Client: The target is a DNA-binding transcriptional regulator of the bacterial HxlR family, and the binder is a 63-residue minibinder.

Target sequence: MFPRSSPTPLPQPVPAGELAACPASDTFRRVGDKWSMLLVILLGTRPYRFNALHRSIEGISQRMLTRTLRTLETDGLVHREVFPTVPPSVEYSLTPLGRTLLEPLSALADWAVRHDDEIRAARAHAAEAGRAAGNGPGEHPPRTRALPSRTHRPEVTP

Starting binder: MSAEERVRAAVTGAILADVTGDPTLHRVMARVLREASPEDLRRMRERLRDYVDDPDEFIRRFR

Predicted starting complex, target first:
Amino acid sequence: MFPRSSPTPLPQPVPAGELAACPASDTFRRVGDKWSMLLVILLGTRPYRFNALHRSIEGISQRMLTRTLRTLETDGLVHREVFPTVPPSVEYSLTPLGRTLLEPLSALADWAVRHDDEIRAARAHAAEAGRAAGNGPGEHPPRTRALPSRTHRPEVTP
Amino acid sequence: MSAEERVRAAVTGAILADVTGDPTLHRVMARVLREASPEDLRRMRERLRDYVDDPDEFIRRFR
Repeated sequence: MFPRSSPTPLPQPVPAGELAACPASDTFRRVGDKWSMLLVILLGTRPYRFNALHRSIEGISQRMLTRTLRTLETDGLVHREVFPTVPPSVEYSLTPLGRTLLEPLSALADWAVRHDDEIRAARAHAAEAGRAAGNGPGEHPPRTRALPSRTHRPEVTP
Repeated sequence: MSAEERVRAAVTGAILADVTGDPTLHRVMARVLREASPEDLRRMRERLRDYVDDPDEFIRRFR
């Protein structure tokens, strides 16, 4: 019932300079970057030509798409292939390394779905505790933001 | 690229679009789902059962 956590030691504090130079740190920045993560997901569904990517991703500029693809290529996550057509055709795809990112992204999606109701409940309790701590309901109402549409799911049991 | 990898990417993207509420990812995934083959959609529904009770309703939200 309580599976042992993987025996992963807690990370040692790393000086900021050493963290910035670490290749794993660069990869974590790519996962946190909106355009990079979106491109990894999209390229995971099939290869794309540049203009097809640009058409598929509303709001990205050509300059940003070029920069993001180049960064992903430099990090070894995306492959650019030139086909010997007339004129030459260029396609982008995930490398084998880039495809391995789909698994941890899937695990993160799974975690988020499993705990969405718990996180929303925790936020509700915190807002309630803030009102009870001396913020009268009518005097200092918290701004209730409309949360993004969320699918209500039955509990998912592993 | 295998069908399993393609389907994993599509399911992951759709789930992340739903959880984050990111409209850009939502529109990208709507296009991906619209273009998916019937076989890929069948595989996606099977995989989505790990996340939602009604995969057809989930997919319809992207239309």

Every structure and every verdict on binding here is inferred by computation; nothing has been measured.

The first round combines three mutations: glutamate in place of Met1, glutamate in place of Asp22 and histidine in place of Arg31. In the binder's opening loop, Met1 packs against target Gly44 and Arg99. Asp22, in the loop between helices 1 and 2, only grazes target Lys34, while Arg31 on helix 2 lies against target Ser56. How does the trio fare?

Consultant: It ranks worse than the starting design, which remains the baseline. Glu1 forms a salt bridge with Arg99 but gives up Gly44, Glu22 still only brushes Lys34, and His31 hydrogen-bonds to Ser56. The added polar contacts don't explain the decline, and the round can't say which mutation is responsible.

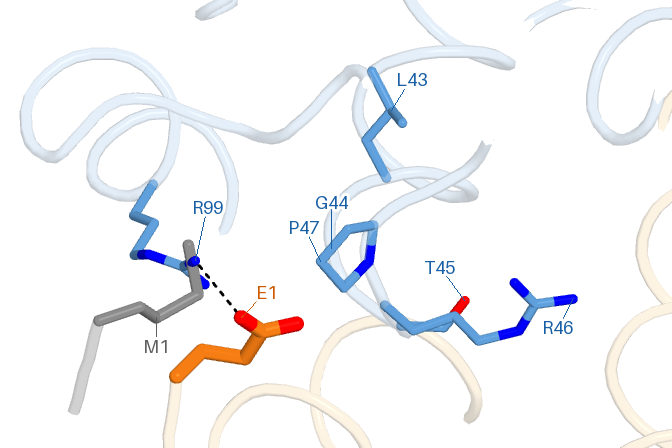
Glutamate (orange) in place of the binder's Met1 (gray), with target Leu43, Gly44, Thr45, Arg46, Pro47 and Arg99 in blue. Throughout, dashed lines are the polar contacts of just the one model drawn; the text follows the consensus of the predictions, so the two can differ.

Client: Next, a single mutation: alanine in place of Asp22. The aspartate's only target contact is that light touch on Lys34. Does it matter?

Consultant: Apparently a great deal: the mutant ranks far worse, so Asp22 stays. Ala22 has no steady contact with the target, and the binder's Arg31 now sits close to target Arg55, like charge near like. A likely reason is the loss of a negative charge beside the positive Lys34.

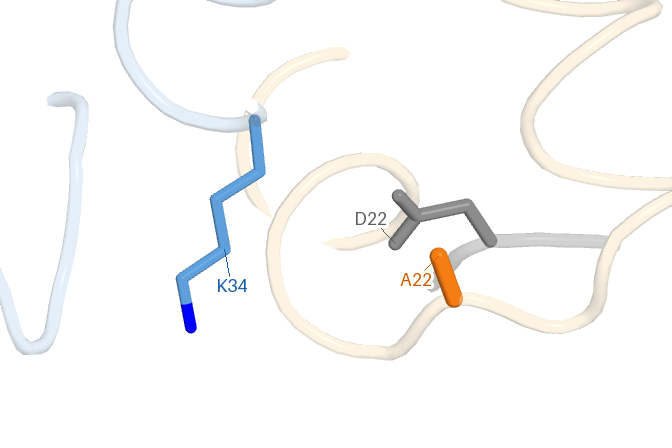
Alanine in place of the binder's Asp22, shown with target Lys34.

Client: Now methionine in place of Ala9, glutamine in place of Asp18 and isoleucine in place of Gly21. Ala9, on helix 1, packs against target Gly44, Thr45 and Leu102. Asp18, near the end of that helix, and Gly21, in the loop after it, have no steady contacts. Do larger side chains help?

Consultant: The trio ranks level with the baseline, so none is carried forward. Met9 reaches Ile41 while keeping Gly44 and Leu102, Gln18 skims Arg145 and Leu147, and Ile21 packs on Thr144. Elsewhere, the binder's Arg8 pairs with target Glu103. The whole binder also shifts on the target, so the individual effects can't be separated.

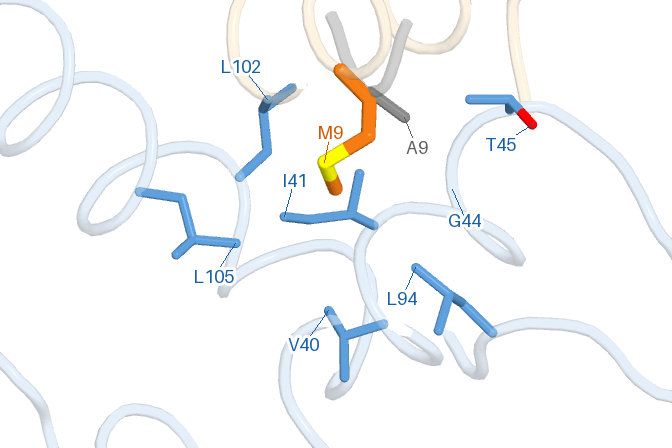
Methionine in place of the binder's Ala9, with target Val40, Ile41, Gly44, Thr45, Leu94, Leu102 and Leu105.

Client: Consider phenylalanine in place of Val28. This helix 2 valine nestles against target Leu38, Leu42 and Ile57, a thoroughly greasy patch. Would a larger hydrophobic group suit it?

Consultant: By the score, it is far inferior. Phe28 keeps Leu42 and meets Ser56, but no longer packs on Leu38 or Ile57. The ring is probably too bulky for a place that valine fills well. Even a new hydrogen bond from the binder's Arg31 to Ser56 doesn't compensate. Val28 remains.

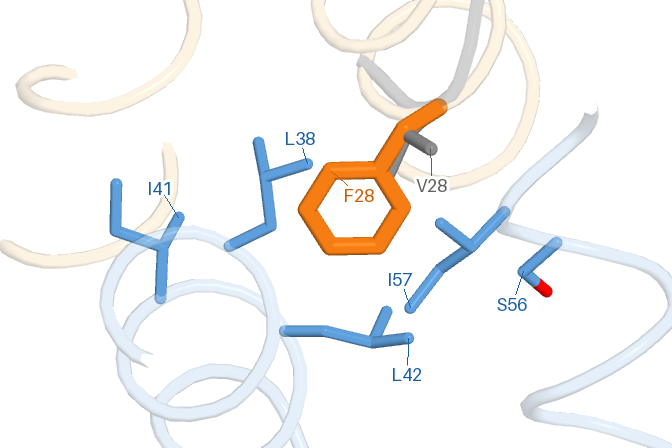
Phenylalanine in place of the binder's Val28, with target Leu38, Ile41, Leu42, Ser56 and Ile57.

Client: What about tyrosine in place of Val52? That valine is in the loop after helix 3 and has no steady contact with the target.

Consultant: This one ranks better and becomes the new baseline, so Tyr52 is carried forward. Its own contact is slender, a light touch on target Val113. Elsewhere, the binder's Arg8 now packs on Ser106 and its Arg27 on Glu58. An aromatic side chain offers more surface than valine, but these contacts explain the gain only in part.

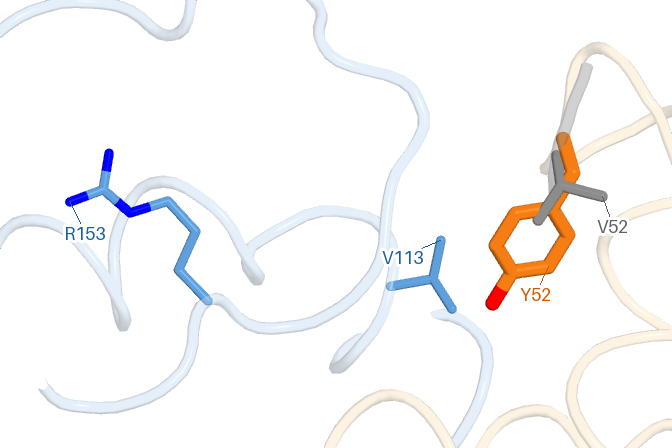
Tyrosine in place of the binder's Val52, with target Val113 and Arg153.

Client: With Tyr52 in place, the next round brings isoleucine in place of Ala9, arginine in place of Glu35 and lysine in place of Asp53. Ala9 packs on target Gly44 and Leu102, Glu35 on helix 2 forms a salt bridge with target Arg46, and Asp53 in the loop lightly touches target Ser149.

Consultant: Together they rank worse, and the baseline stands. Ile9 adds Ile41 to its contacts, and Lys53 brushes Arg150. Arg35 still packs on Arg46, but now as a like charge. Replacing that attraction with repulsion is a plausible cause, though the other two mutations may share the blame. A new salt bridge between the binder's Arg8 and Glu103 doesn't rescue the result.

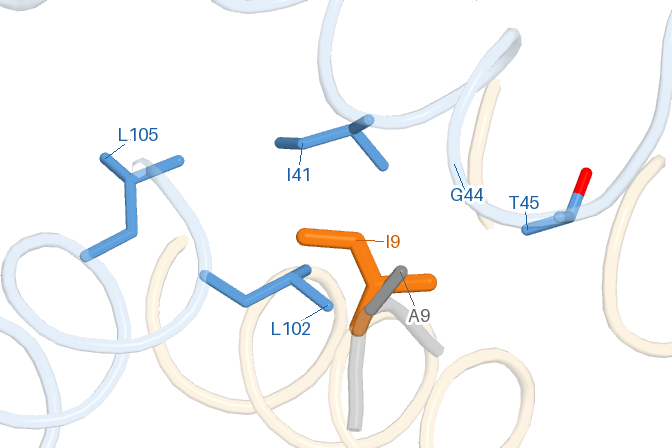
Isoleucine in place of the binder's Ala9, with target Ile41, Gly44, Thr45, Leu102 and Leu105.

Client: Next is aspartate in place of Glu57. The glutamate is on helix 4, without a steady target contact.

Consultant: The two rank equally, so the baseline keeps Glu57. Asp57 doesn't reach the target steadily either, though the binder's nearby Asp53 now packs on target His152. The negative charge is preserved and only the side chain's length changes, which fits the flat result.

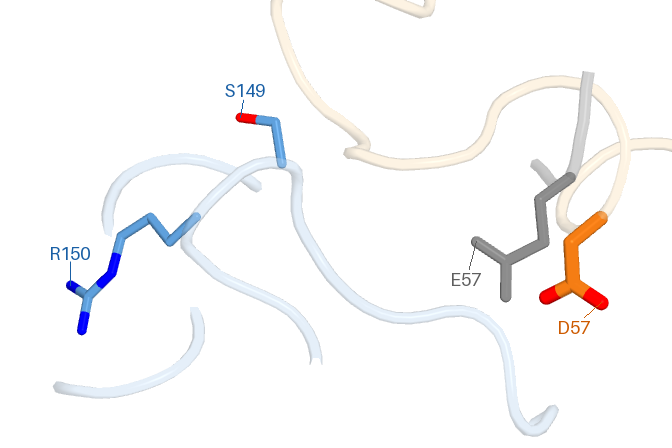
Aspartate in place of the binder's Glu57, with target Ser149 and Arg150.

Client: Suppose that same aspartate at position 57 is joined by isoleucine in place of Glu5 and isoleucine in place of Arg8. On helix 1, Glu5 forms a salt bridge with target Arg99, and Arg8 packs on target Leu102 and Ser106.

Consultant: Again there is no real difference in rank, and the baseline is unchanged. Ile5 still packs on Arg99 without the salt bridge, while Ile8 has only a faint contact with Ser106. Arg27 also loses its packing on Glu58. Continued packing on Arg99 may soften the loss of charge, but the combination doesn't isolate that effect.

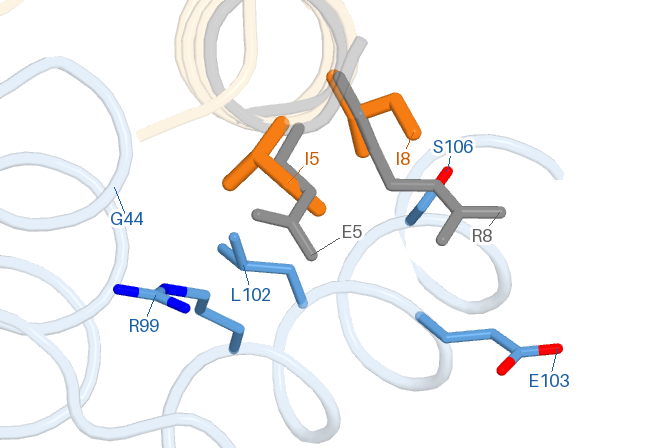
Isoleucine in place of the binder's Glu5 and Arg8, with target Gly44, Arg99, Leu102, Glu103 and Ser106.

Client: Helix 4 also carries Arg61, which has no steady target contact in this baseline. What does tyrosine in place of Arg61 do?

Consultant: It ranks about the same, so Arg61 stays. Tyr61 does pack on target Leu147, and the binder's Tyr51 gains packing on Arg114. More contact at this edge evidently doesn't guarantee a better predicted result; why it adds nothing isn't clear from the contacts.

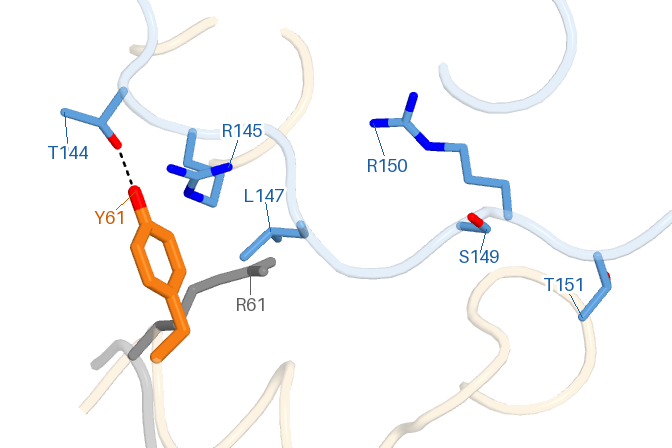
Tyrosine in place of the binder's Arg61, with target Thr144, Arg145, Leu147, Ser149, Arg150 and Thr151.

Client: Then threonine in place of Val19. Late in helix 1, the valine packs against target Ala112, Val113 and Asp116.

Consultant: The score hardly separates them, and Val19 remains in the baseline. Thr19 keeps Ala112 and Val113 but loses Asp116. Threonine is close to valine in size, which probably explains why the swap is tolerated despite the added polarity.

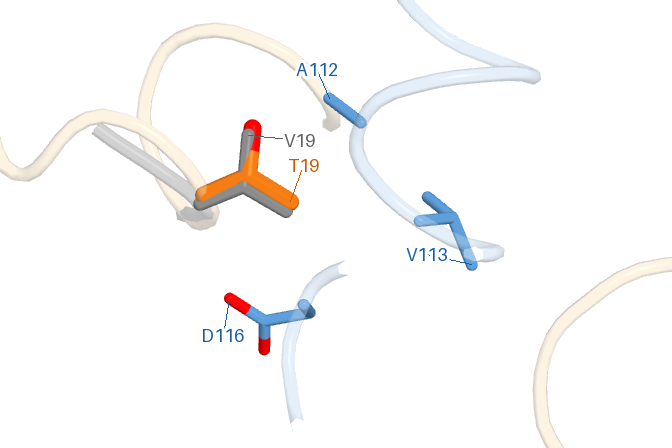
Threonine in place of the binder's Val19, with target Ala112, Val113 and Asp116.

Client: How about tyrosine in place of Val32? This helix 2 valine packs on target Thr45.

Consultant: The mutant is far inferior by the score, and Val32 is retained. Tyr32 still packs on Thr45, and the binder's Thr24 even gains a hydrogen bond to Lys34, while Arg27 loses Glu58. The contact list doesn't account for so large a drop. Tyrosine's extra bulk may fit poorly here, but that is only an inference.

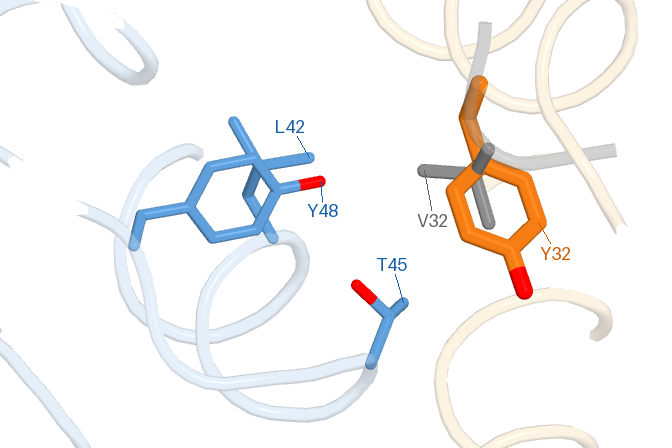
Tyrosine in place of the binder's Val32, with target Leu42, Thr45 and Tyr48.

Client: Three more together: histidine in place of Arg8, leucine in place of Ile15 and methionine in place of Leu25. Arg8 packs on target Leu102 and Ser106, Ile15 on helix 1 packs on target Ala109 and Val113, and Leu25 on helix 2 just touches target Leu38.

Consultant: This trio ranks better, and all three mutations enter the new baseline alongside Tyr52. His8 hydrogen-bonds to Glu103 and packs on it, Leu15 keeps both of Ile15's partners, and Met25 packs on Met37 and Leu38. Glu5 exchanges its salt bridge with Arg99 for packing. A polar partner for Glu103 may help, but the gain belongs to the group until something separates its members.

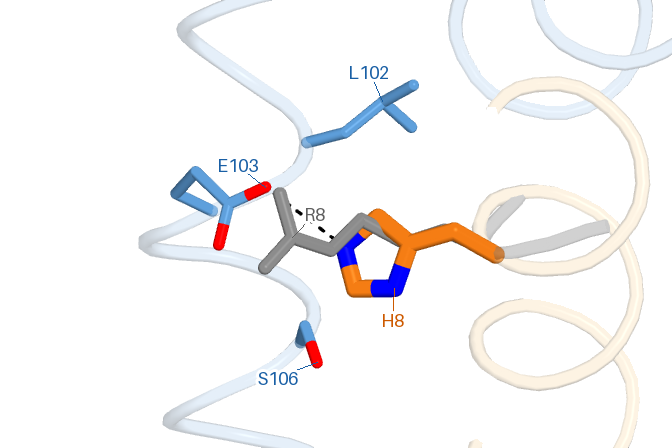
Histidine in place of the binder's Arg8, with target Leu102, Glu103 and Ser106.

Client: Back to position 22, with asparagine in place of Asp22. In this baseline the aspartate forms a full salt bridge with target Lys34.

Consultant: Asparagine ranks worse, so the aspartate stays. Asn22 makes no steady target contact, Asp18 loses its salt bridge with Arg150, and Thr24 lets go of Lys34. Asparagine is nearly aspartate's size but uncharged, so the negative charge itself is probably what matters.

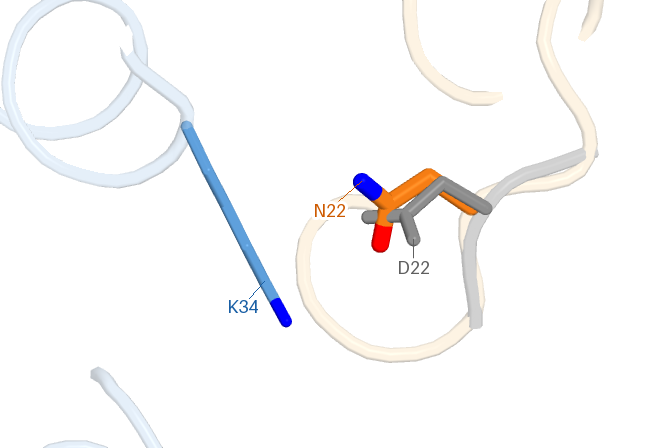
Asparagine in place of the binder's Asp22, with target Lys34.

Client: Now tyrosine in place of Asp18, tyrosine in place of Glu57 and lysine in place of Arg61. In the current baseline, Asp18 forms salt bridges with target Arg145 and Arg150, and Glu57 packs on target Pro148. Arg61 packs on target Ala146 and Leu147 and hydrogen-bonds to the backbone of Ala146.

Consultant: The combination ranks far worse, and none of it is kept. All three new residues lack steady target contacts. His8 also loses its hydrogen bond to Glu103, although Glu5 regains its salt bridge with Arg99. Losing Asp18's charge opposite two arginines is a reasonable suspect, but the round doesn't single it out.

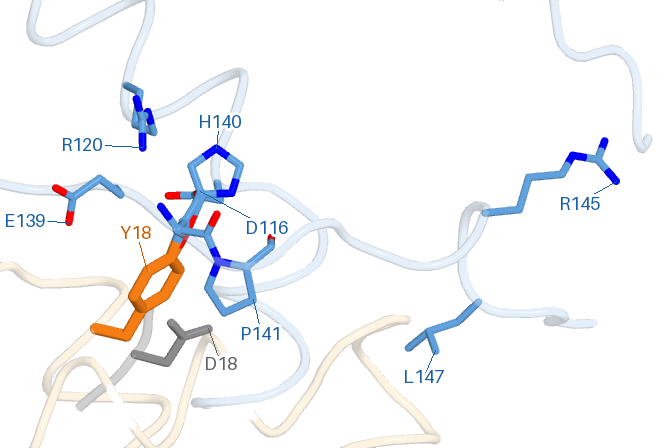
Tyrosine in place of the binder's Asp18, with target Asp116, Arg120, Glu139, His140, Pro141, Arg145 and Leu147.

Client: Serine in place of Met25 tests one of the recent arrivals alone. Met25 packs on target Met37 and Leu38.

Consultant: The result is a tie, and Met25 stays in the baseline. Ser25 merely grazes Leu38. Since a small polar residue does as well, methionine's packing probably contributes little to the earlier group's gain.

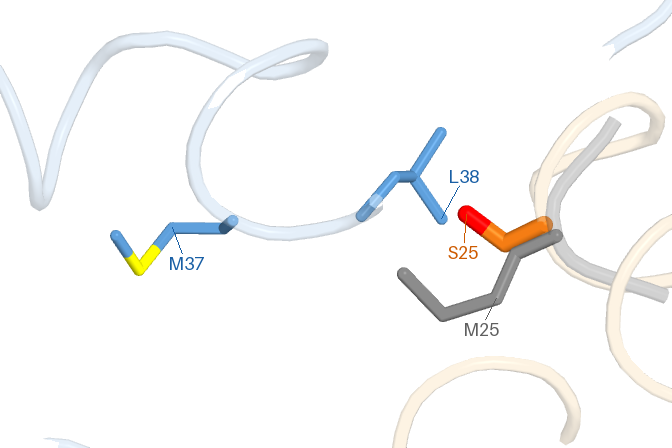
Serine in place of the binder's Met25, with target Met37 and Leu38.

Client: Finally, aspartate in place of Glu5, glutamine in place of Arg49 and phenylalanine in place of Tyr51. Glu5 packs on target Arg99, and Arg49 on helix 3 barely meets target Thr151. Tyr51, also on helix 3, packs on target Asp110 and Val113, hydrogen-bonds to Asp110, and pairs backbone to backbone with Thr151.

Consultant: They rank worse as a set, leaving the baseline intact. Asp5 still packs on Arg99, and Gln49 has no steady contact. Phe51 keeps its packing and adds Arg114, but loses the hydrogen bond to Asp110 and the backbone pairing. Phenylalanine lacks tyrosine's hydroxyl, a likely contributor, though not an isolated one.

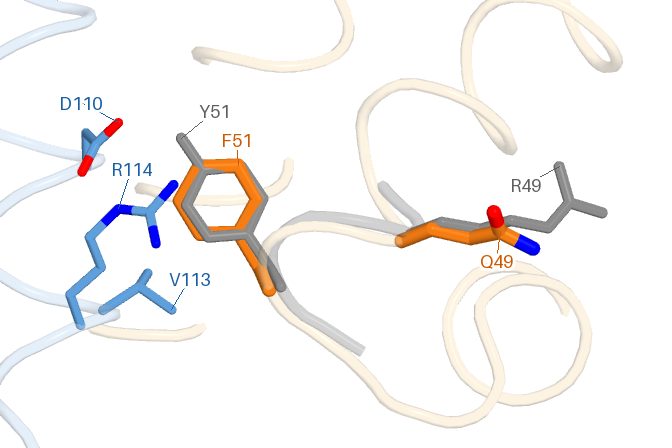
Phenylalanine in place of the binder's Tyr51 and glutamine in place of Arg49, with target Asp110, Val113 and Arg114.

Client: Which design finishes as the overall best?

Consultant: The one carrying His8, Leu15, Met25 and Tyr52. It ranks far better than the start, and its predicted interface is confident.

Final binder: MSAEERVHAAVTGALLADVTGDPTMHRVMARVLREASPEDLRRMRERLRDYYDDPDEFIRRFR

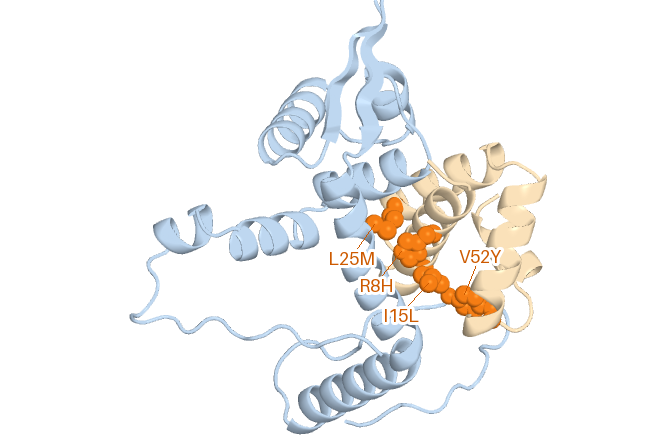
The whole final complex, with the target in pale blue, the binder in pale orange and the side chains that differ from the start as orange spheres.

Client: So what does this target want from a binder?

Consultant: The predictions most clearly favor a negative charge at position 22, facing target Lys34: alanine and asparagine each rank worse on their own. They also favor compact valines at 28, against Leu38, Leu42 and Ile57, and at 32, against Thr45; the large aromatic tried at each ranks far worse. Position 19, by Ala112 and Val113, accepts valine or threonine.

Tyrosine at 52 is the one improvement isolated to a single mutation. Histidine at 8, near Glu103, and leucine at 15, against Ala109 and Val113, come from a successful group, so their separate value is unknown. Position 25 tolerates either methionine or serine.

Other advice is more tentative. Acidic residues at 18 and 35 suit the arginines they face, and Tyr51 combines packing with a hydrogen bond to Asp110, but their replacements were tried only in groups. What to avoid is clearer: removing the charge beside Lys34, forcing bulk into the valine positions, or assuming that every added contact improves predicted binding.